# Mutating a nanobody against a HigA2-like helix-turn-helix protein

A tryptophan sits on a helix near the N-terminus of the target, a HigA2-like helix-turn-helix domain-containing protein. Around its broad ring lie small hydrophobic side chains, with charged residues farther out. The binder is a nanobody, numbered sequentially along its chain rather than by an antibody scheme. All structures and outcomes here are computed, and none has been measured.

Target sequence, possibly one domain of the protein: MSDEIYGSVWDALADTEQEAANLKARSALLFEIRKAVQGWGLSQEGAAKRLGLTRPRTNDLLRGKLAKFSLDALVNIAAAARLEIEIRVKDAA

Starting nanobody, the first lead: QVQLVESGGGLVQPGGSLRLSCVASGFIDDLSLFNWFRQAPGKEREFVAGVLVLKSKTYYADSVKGRFTVSRDDAKNTVYLQMNSLKPEDTGVYYCKRVDSLVKQELWGQGTQVTVSS

Modelled complex:
């Protein structure tokens, strides 16, 4: 255990399958939101104004501070970024 | 583009201390795992210590536990390895590795030499 190399963040982060699933969903949304915002080429202040967020909140978003964003918050931010979300659910193997 | 640069290596006598730095050029996000590895001449690269950013959870190889400490300074995008009570068997090139599941990236630094010799 103490000499084990973690192969992914998920192996080190999640205490449960439920926590892992939640983190993965939030991570996927955060990734797409950051990509869209970075593609705008705006300052942080400009991005914050377009997203309807404070500058500190936008900074947290762009720095990938996942712990500060619920799934609900990320869905709302995605909408503010004019992203359309499609959800696909499959049975776990 | 994210790069990792290690520094702080050097020559030290047994029982001495060194602090290694690993500076990331981009922001350290919550889905980063930073690992320190080392490689002695003629040996395989081995895990030394690591930190998971989101929960600030640290992990250590048994051979360094109690002597080495990982820490972070997020304002400087830097991960540290404090090495105390150094032994000749700690000699090697120390590498910083970032595994990041947010941007799906795995990066290695160039390494920094640590030599512990009487």
């Amino acid at each position: 255990m103490s000499d084990e190399i973690y192969g992914s963040v998920w192996d080190a982060l999640a205490d449960t399958e439920q926590e892992a699933a939640n983190l993965k969903a939030r991570s996927a949304l955060l990734f797409e939101i950051r990509k869209a915002v970075q593609g705008w080429g705006l300052s942080q202040e400009g991005a914050a104004k377009r997203l309807g967020l404070t500058r500190p909140r936008t900074n947290d978003l762009l720095r990938g501070k996942l712990a500060k964003f619920s799934l609900d918050a990320l869905v709302n931010i995605a909408a503010a970024a004019r992203l359309e979300i499609e959800i696909r659910v499959k049975d776990a193997a | 583009q994210v790069q990792l640069v290690e520094s702080g290596g050097g020559l030290v006598q047994p029982g001495g201390s060194l602090r290694l730095s690993c500076v990331a050029s981009g922001f350290i996000d919550d889905l980063s795992l930073f690992n320190w590895f080392r490689q002695a001449p003629g040996k395989e690269r081995e895990f030394v210590a690591g930190v998971l950013v989101l929960k600030s959870k640290t992990y250590y190889a048994d051979s360094v536990k109690g002597r080495f400490t990982v820490s972070r300074d997020d304002a400087k995008n830097t991960v540290y390895l404090q090495m105390n009570s150094l032994k000749p068997e700690d000699t090697g090139v120390y590498y910083c590795k970032r595994v990041d599941s947010l941007v799906k990236q795995e990066l290695w630094g160039q390494g920094t030499q640590v030599t512990v010799s009487s």

## Step 1: Tyr59 to His

The Tyr59 to His variant is predicted to bind about as well as the current lead, which stays. In CDR2, Tyr59 rests against the target's Tyr6. Histidine offers a smaller, more polar ring, but the variant has no reliable pose to show how it sits.

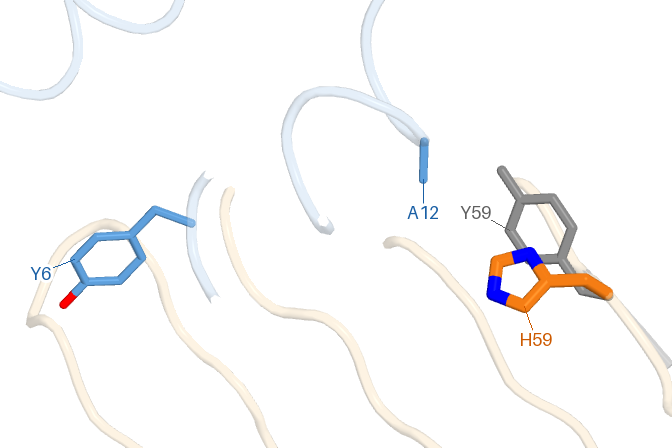
Tyr59 to His near the target's Tyr6 and Ala12, with the old side chain gray, the new one orange and target residues blue. These views use one predicted model apiece and draw its polar contacts as dashes; the text follows the consensus of the predictions, so the two can differ.

## Step 2: Asp30 to Phe

Changing Asp30 to Phe should make binding weaker, by the prediction. This CDR1 aspartate shares a backbone hydrogen bond with the target's Gly64, lies against Lys65 and Leu66, and hydrogen-bonds to the backbone of Leu66 and Ala67. A phenyl ring cannot accept those last bonds, a plausible cause, though the variant's placement is uncertain.

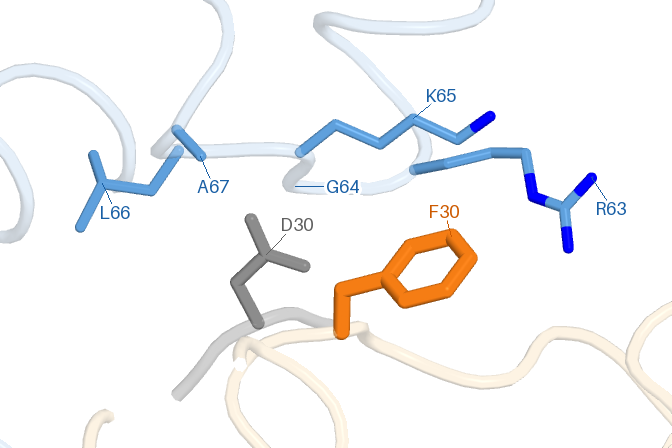
Asp30 to Phe beside the target's Arg63 through Ala67.

## Step 3: Asn35 to Phe and Leu102 to Ala

The binder with Asn35 to Phe and Leu102 to Ala is predicted to underperform the current lead. Asn35 in CDR1 only grazes the target's Ile5, while Leu102 in CDR3 nestles against the target's Ser27, Leu30, Phe31 and Arg34. Alanine would cover less of that patch, and phenylalanine could crowd its surroundings. With paired mutations and no dependable pose, neither can be singled out.

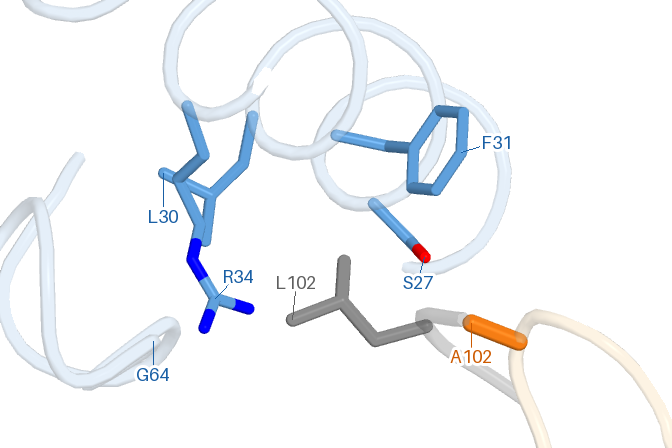
Leu102 to Ala facing the target's Ser27, Leu30, Phe31 and Arg34.

## Step 4: Ile28 to Leu

Ile28 to Leu destabilizes the modelled complex. Ile28 in CDR1 makes only glancing contact with the target's Arg63 and Lys65, and the variant cannot be placed with confidence. The contacts do not explain the loss.

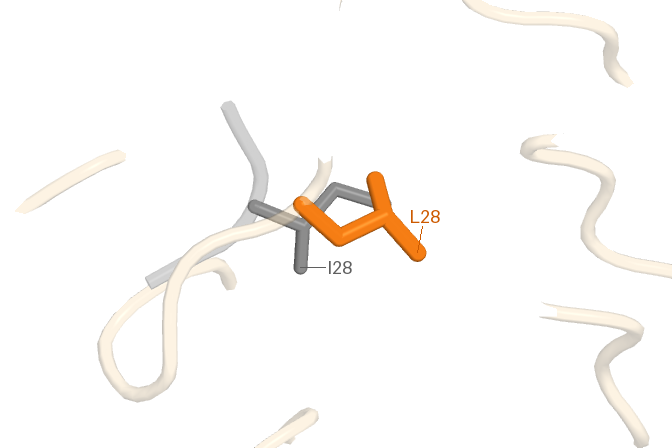
Ile28 to Leu, with no target residue near enough to draw.

## Step 5: Ser32 to Arg

With Ser32 to Arg, predicted binding gets worse. Ser32 in CDR1 has no persistent contact with the target, and the variant settles into no clear pose. A long, charged side chain may be hard to accommodate here, but that is a guess.

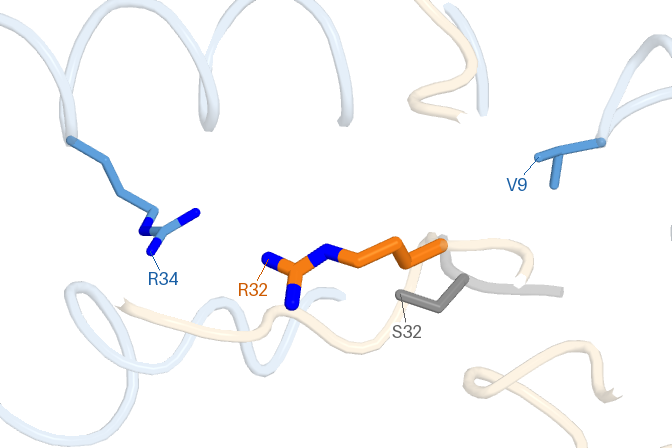
Ser32 to Arg with the target's Val9 and Arg34.

## Step 6: Lys55 to Ile

Lys55 to Ile produces looser predicted binding than the current lead. Lys55 in CDR2 forms salt bridges with the target's Asp15 and Glu19 and donates a hydrogen bond to the backbone of Leu13. The variant's pose is unresolved, but isoleucine can do neither job, so the acidic pair probably loses its partner.

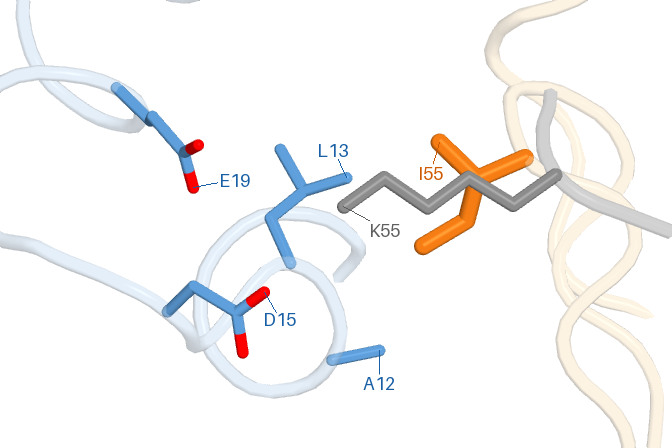
Lys55 to Ile near the target's Leu13, Asp15 and Glu19.

## Step 7: Ser32 to Asp and Lys55 to Tyr

The variant with Ser32 to Asp and Lys55 to Tyr is dropped, as it is predicted to bind worse. Tyrosine removes the charge facing the target's Asp15 and Glu19, while aspartate adds one where the binder had no steady contact. No trustworthy pose emerges. The result agrees with step 6, although either mutation could contribute.

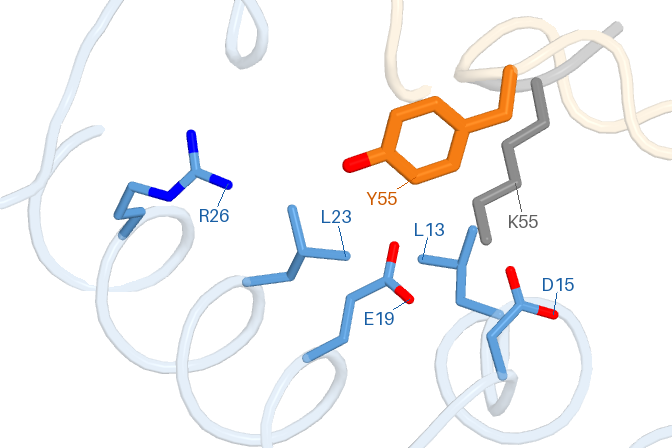
Lys55 to Tyr among the target's Leu13, Asp15, Glu19, Leu23 and Arg26.

## Step 8: Asp30 to Glu

Changing Asp30 to Glu is expected to weaken binding. Glutamate keeps the charge but carries it one methylene farther out. The variant's geometry is uncertain, yet the loss suggests that bonding to the backbone of the target's Leu66 and Ala67 depends on aspartate's short reach.

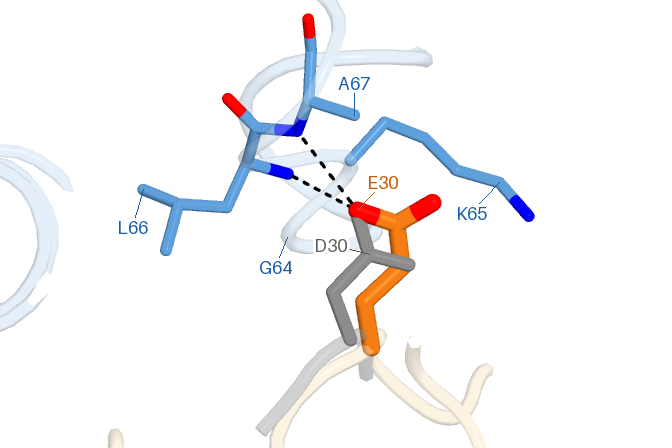
Asp30 to Glu beside the target's Gly64 through Ala67.

## Step 9: Asp30 to Trp

The binder with Asp30 to Trp falls behind the current lead in predicted binding, and has no convincing pose. A bulky indole replaces the small carboxylate that meets the target's backbone. Phe, Glu and Trp all lose here, which points to a need for a compact hydrogen-bond acceptor.

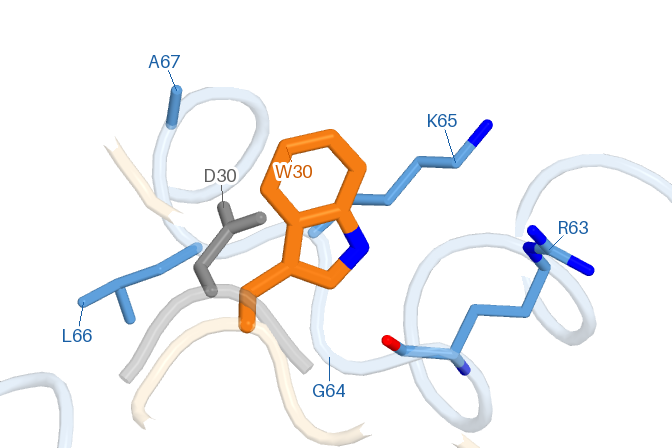
Asp30 to Trp beside the target's Arg63 through Ala67.

## Step 10: Lys55 to Arg and Leu102 to Asn

Together, Lys55 to Arg and Leu102 to Asn make the computed complex less stable. Arginine keeps a positive charge for the target's Asp15 and Glu19 but changes its shape. Asparagine brings a polar amide to the greasy surface of the target's Leu30 and Phe31. The pose is unreliable, and the two effects cannot be separated.

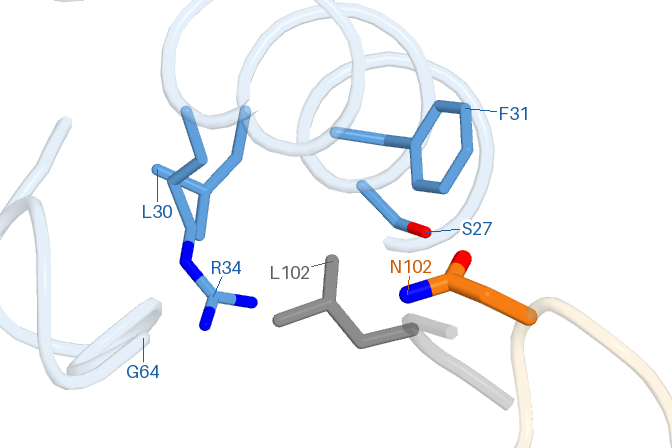
Leu102 to Asn, laid onto the earlier design's pose, facing the target's Ser27, Leu30, Phe31 and Arg34.

## Step 11: Leu52 to Ile

With Leu52 to Ile, predicted binding gets better, and the variant becomes the current lead. In CDR2, Leu52 touches the target's Ala12 and Leu13, whereas Ile52 keeps only Ala12. The binder's Ser101 also loses the target's Val9. These losses do not explain the gain; perhaps a side chain branched at the beta carbon suits the nanobody's local structure.

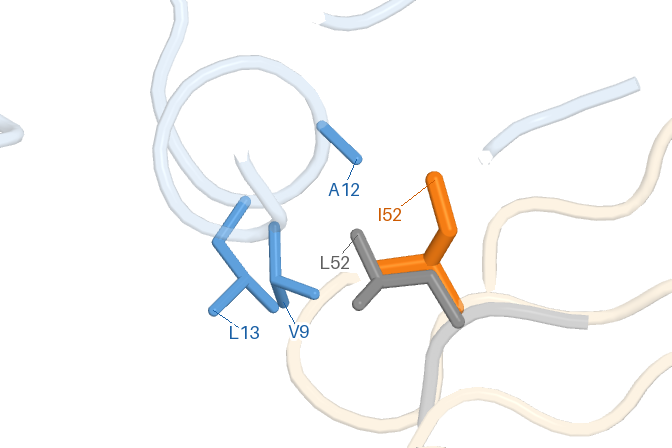
Leu52 to Ile near the target's Val9, Ala12 and Leu13.

## Step 12: Leu33 to Trp

Leu33 to Trp gives looser predicted binding than the current lead. Leu33 in CDR1 just brushes the target's Ala12. Tryptophan may be too large for the space beside that helix, though no firm pose confirms it.

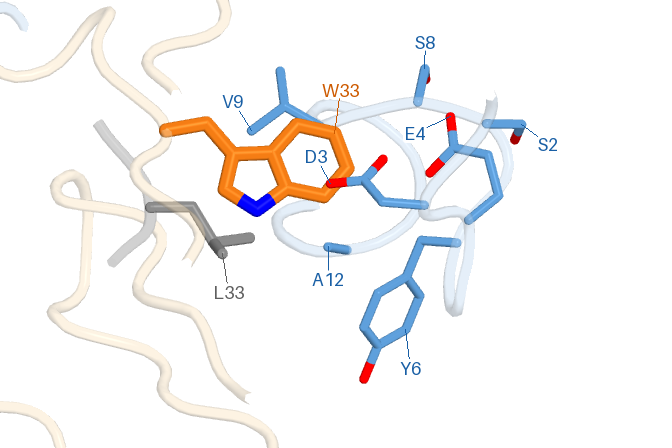
Leu33 to Trp near the target's Asp3, Glu4, Tyr6, Val9 and Ala12.

## Step 13: Leu102 to Ile

The Leu102 to Ile variant is predicted to bind worse and is set aside. In the current lead, Leu102 presses against the target's Leu30, Phe31 and Arg34, while the variant's placement is doubtful. Isoleucine matches leucine in size and hydrophobicity, so shape probably matters here. The earlier losses involving Ala and Asn fit that reading.

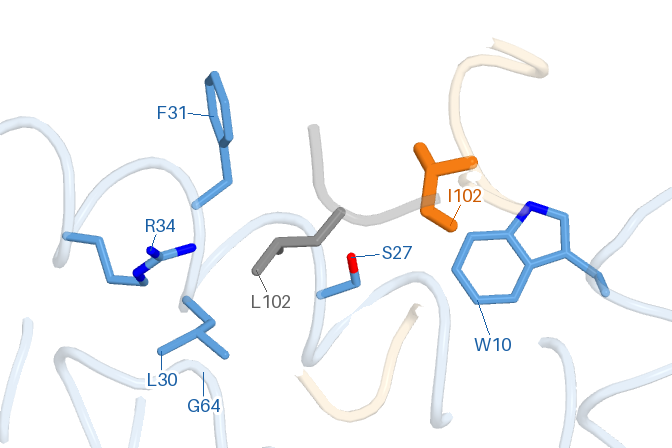
Leu102 to Ile, laid onto the earlier design's pose, near the target's Trp10, Leu30, Phe31 and Arg34.

## Step 14: Asp29 to Asn and Tyr59 to Arg

Adding Asp29 to Asn and Tyr59 to Arg should tighten binding, by the prediction, and both enter the current lead. Asn29 in CDR1 touches the target's Gly64 just as aspartate did. Tyr59 had come to rest on the target's Met1; Arg59 instead forms a salt bridge with Asp3 and lies along Ile5 and Tyr6.

Elsewhere, the binder's Leu31, Phe37 and Phe47 gain the target's Ser27, Glu4 and Ile5, respectively. The binder's Leu54 loses the target's Leu13, and Ser101 loses Trp10. Arginine's charge plausibly suits the acidic N-terminal segment, but neither mutation is tested alone.

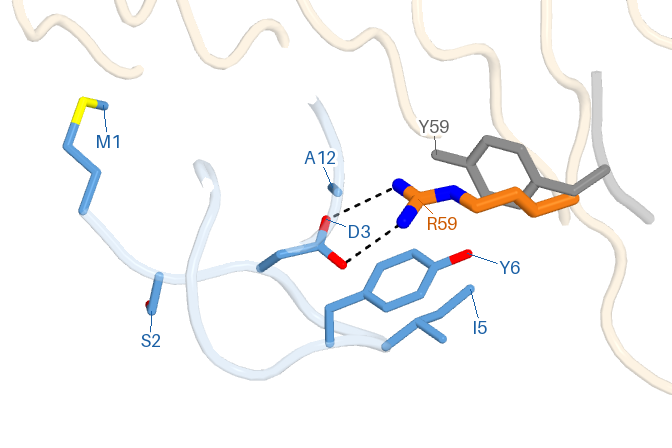
Tyr59 to Arg among the target's Met1, Asp3, Ile5 and Tyr6.

## Step 15: Leu33 to Ile

The binder with Leu33 to Ile is predicted to outbind the current lead and replaces it. Leu33 by now contacts the target's Leu13, and Ile33 does too, while the binder's Ser101 regains the target's Trp10. Given the loss with tryptophan, this position seems to reward a change of shape at modest size.

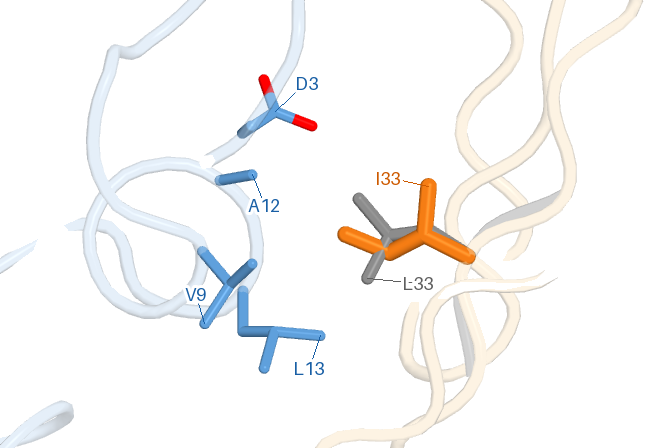
Leu33 to Ile near the target's Val9, Ala12 and Leu13.

## Step 16: Glu106 to Trp

Glu106 to Trp destabilizes the predicted complex. Glu106 in CDR3 lies against the target's Met1, but tryptophan finds no lasting contact. The binder's Lys57 also loses its hydrogen bond to the target's Tyr6, and Arg59 loses both Asp3 and Ile5. The mutation appears to unsettle the grip on the target's N-terminus.

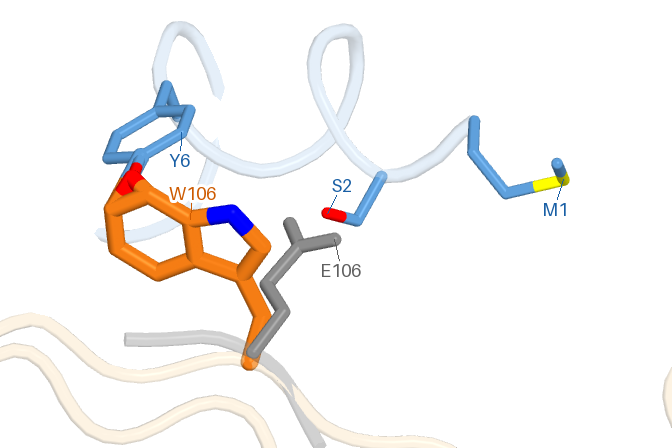
Glu106 to Trp near the target's Met1, Ser2 and Tyr6.

## Step 17: Ser101 to Val

With Ser101 to Val, computed binding improves, and the mutation joins the current lead. In CDR3, serine touches only the target's Trp10, whereas valine reaches Val9, Trp10 and Leu13. The binder's Ile33 gains the target's Val9 as well. A small, branched, nonpolar side chain likely fills this hydrophobic helix face better than a hydroxyl does.

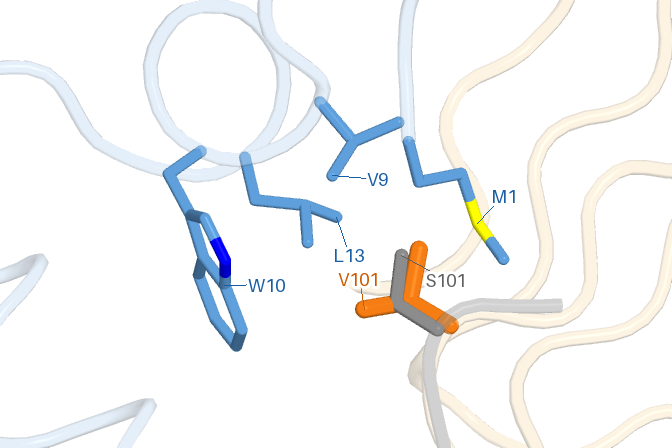
Ser101 to Val against the target's Val9, Trp10 and Leu13.

## Step 18: Arg59 to Lys and Val99 to Thr

Arg59 to Lys with Val99 to Thr produces looser predicted binding, so the current lead stands. Arg59 pairs with the target's Asp3 and touches Ile5, while Lys59 only rests on Tyr6. In CDR3, Val99 contacts the target's Met1, but Thr99 merely skims Ser2. The binder's Lys57 again loses its bond to the target's Tyr6. Either mutation could be responsible, though keeping the positive charge does not preserve the salt bridge here.

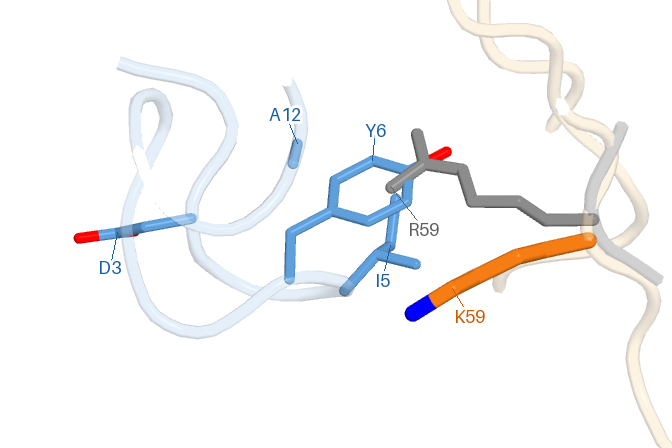
Arg59 to Lys near the target's Asp3, Ile5 and Tyr6.

## The final design

The best design is the lead from step 17, carrying Asp29 to Asn, Leu33 to Ile, Leu52 to Ile, Tyr59 to Arg and Ser101 to Val. It is predicted to bind far better than the starting nanobody, with a confidently modelled interface.

Final sequence: QVQLVESGGGLVQPGGSLRLSCVASGFINDLSIFNWFRQAPGKEREFVAGVIVLKSKTRYADSVKGRFTVSRDDAKNTVYLQMNSLKPEDTGVYYCKRVDVLVKQELWGQGTQVTVSS

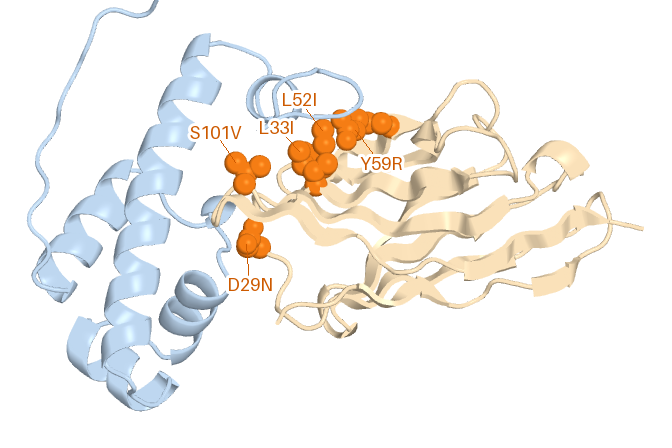
The final complex, with the target pale blue, the binder pale orange and side chains that differ from the start as orange spheres.

## What this target wants

The predictions favor compact, branched hydrophobic residues against the target's Val9, Trp10, Ala12 and Leu13, supplied by the binder's Ile33, Ile52 and Val101. On the neighboring helix, the target's Ser27, Leu30, Phe31 and Arg34 are best served by leucine at binder position 102.

Among the polar contacts, they favor the binder's short Asp30 against the target's backbone from Gly64 to Ala67, and its Lys55 facing the target's Asp15 and Glu19. At the N-terminus, the favored design pairs its Arg59 with the target's Asp3, Lys97 with Glu4 and Lys57 with Tyr6, although none of these pairings is tested in isolation.

The predictions argue against large aromatics at binder positions 30, 33 and 106, removing the charge at 55, and adding charge at 32. Even conservative swaps need care: leucine to isoleucine improves predicted binding at 33 and 52 but weakens it at 102.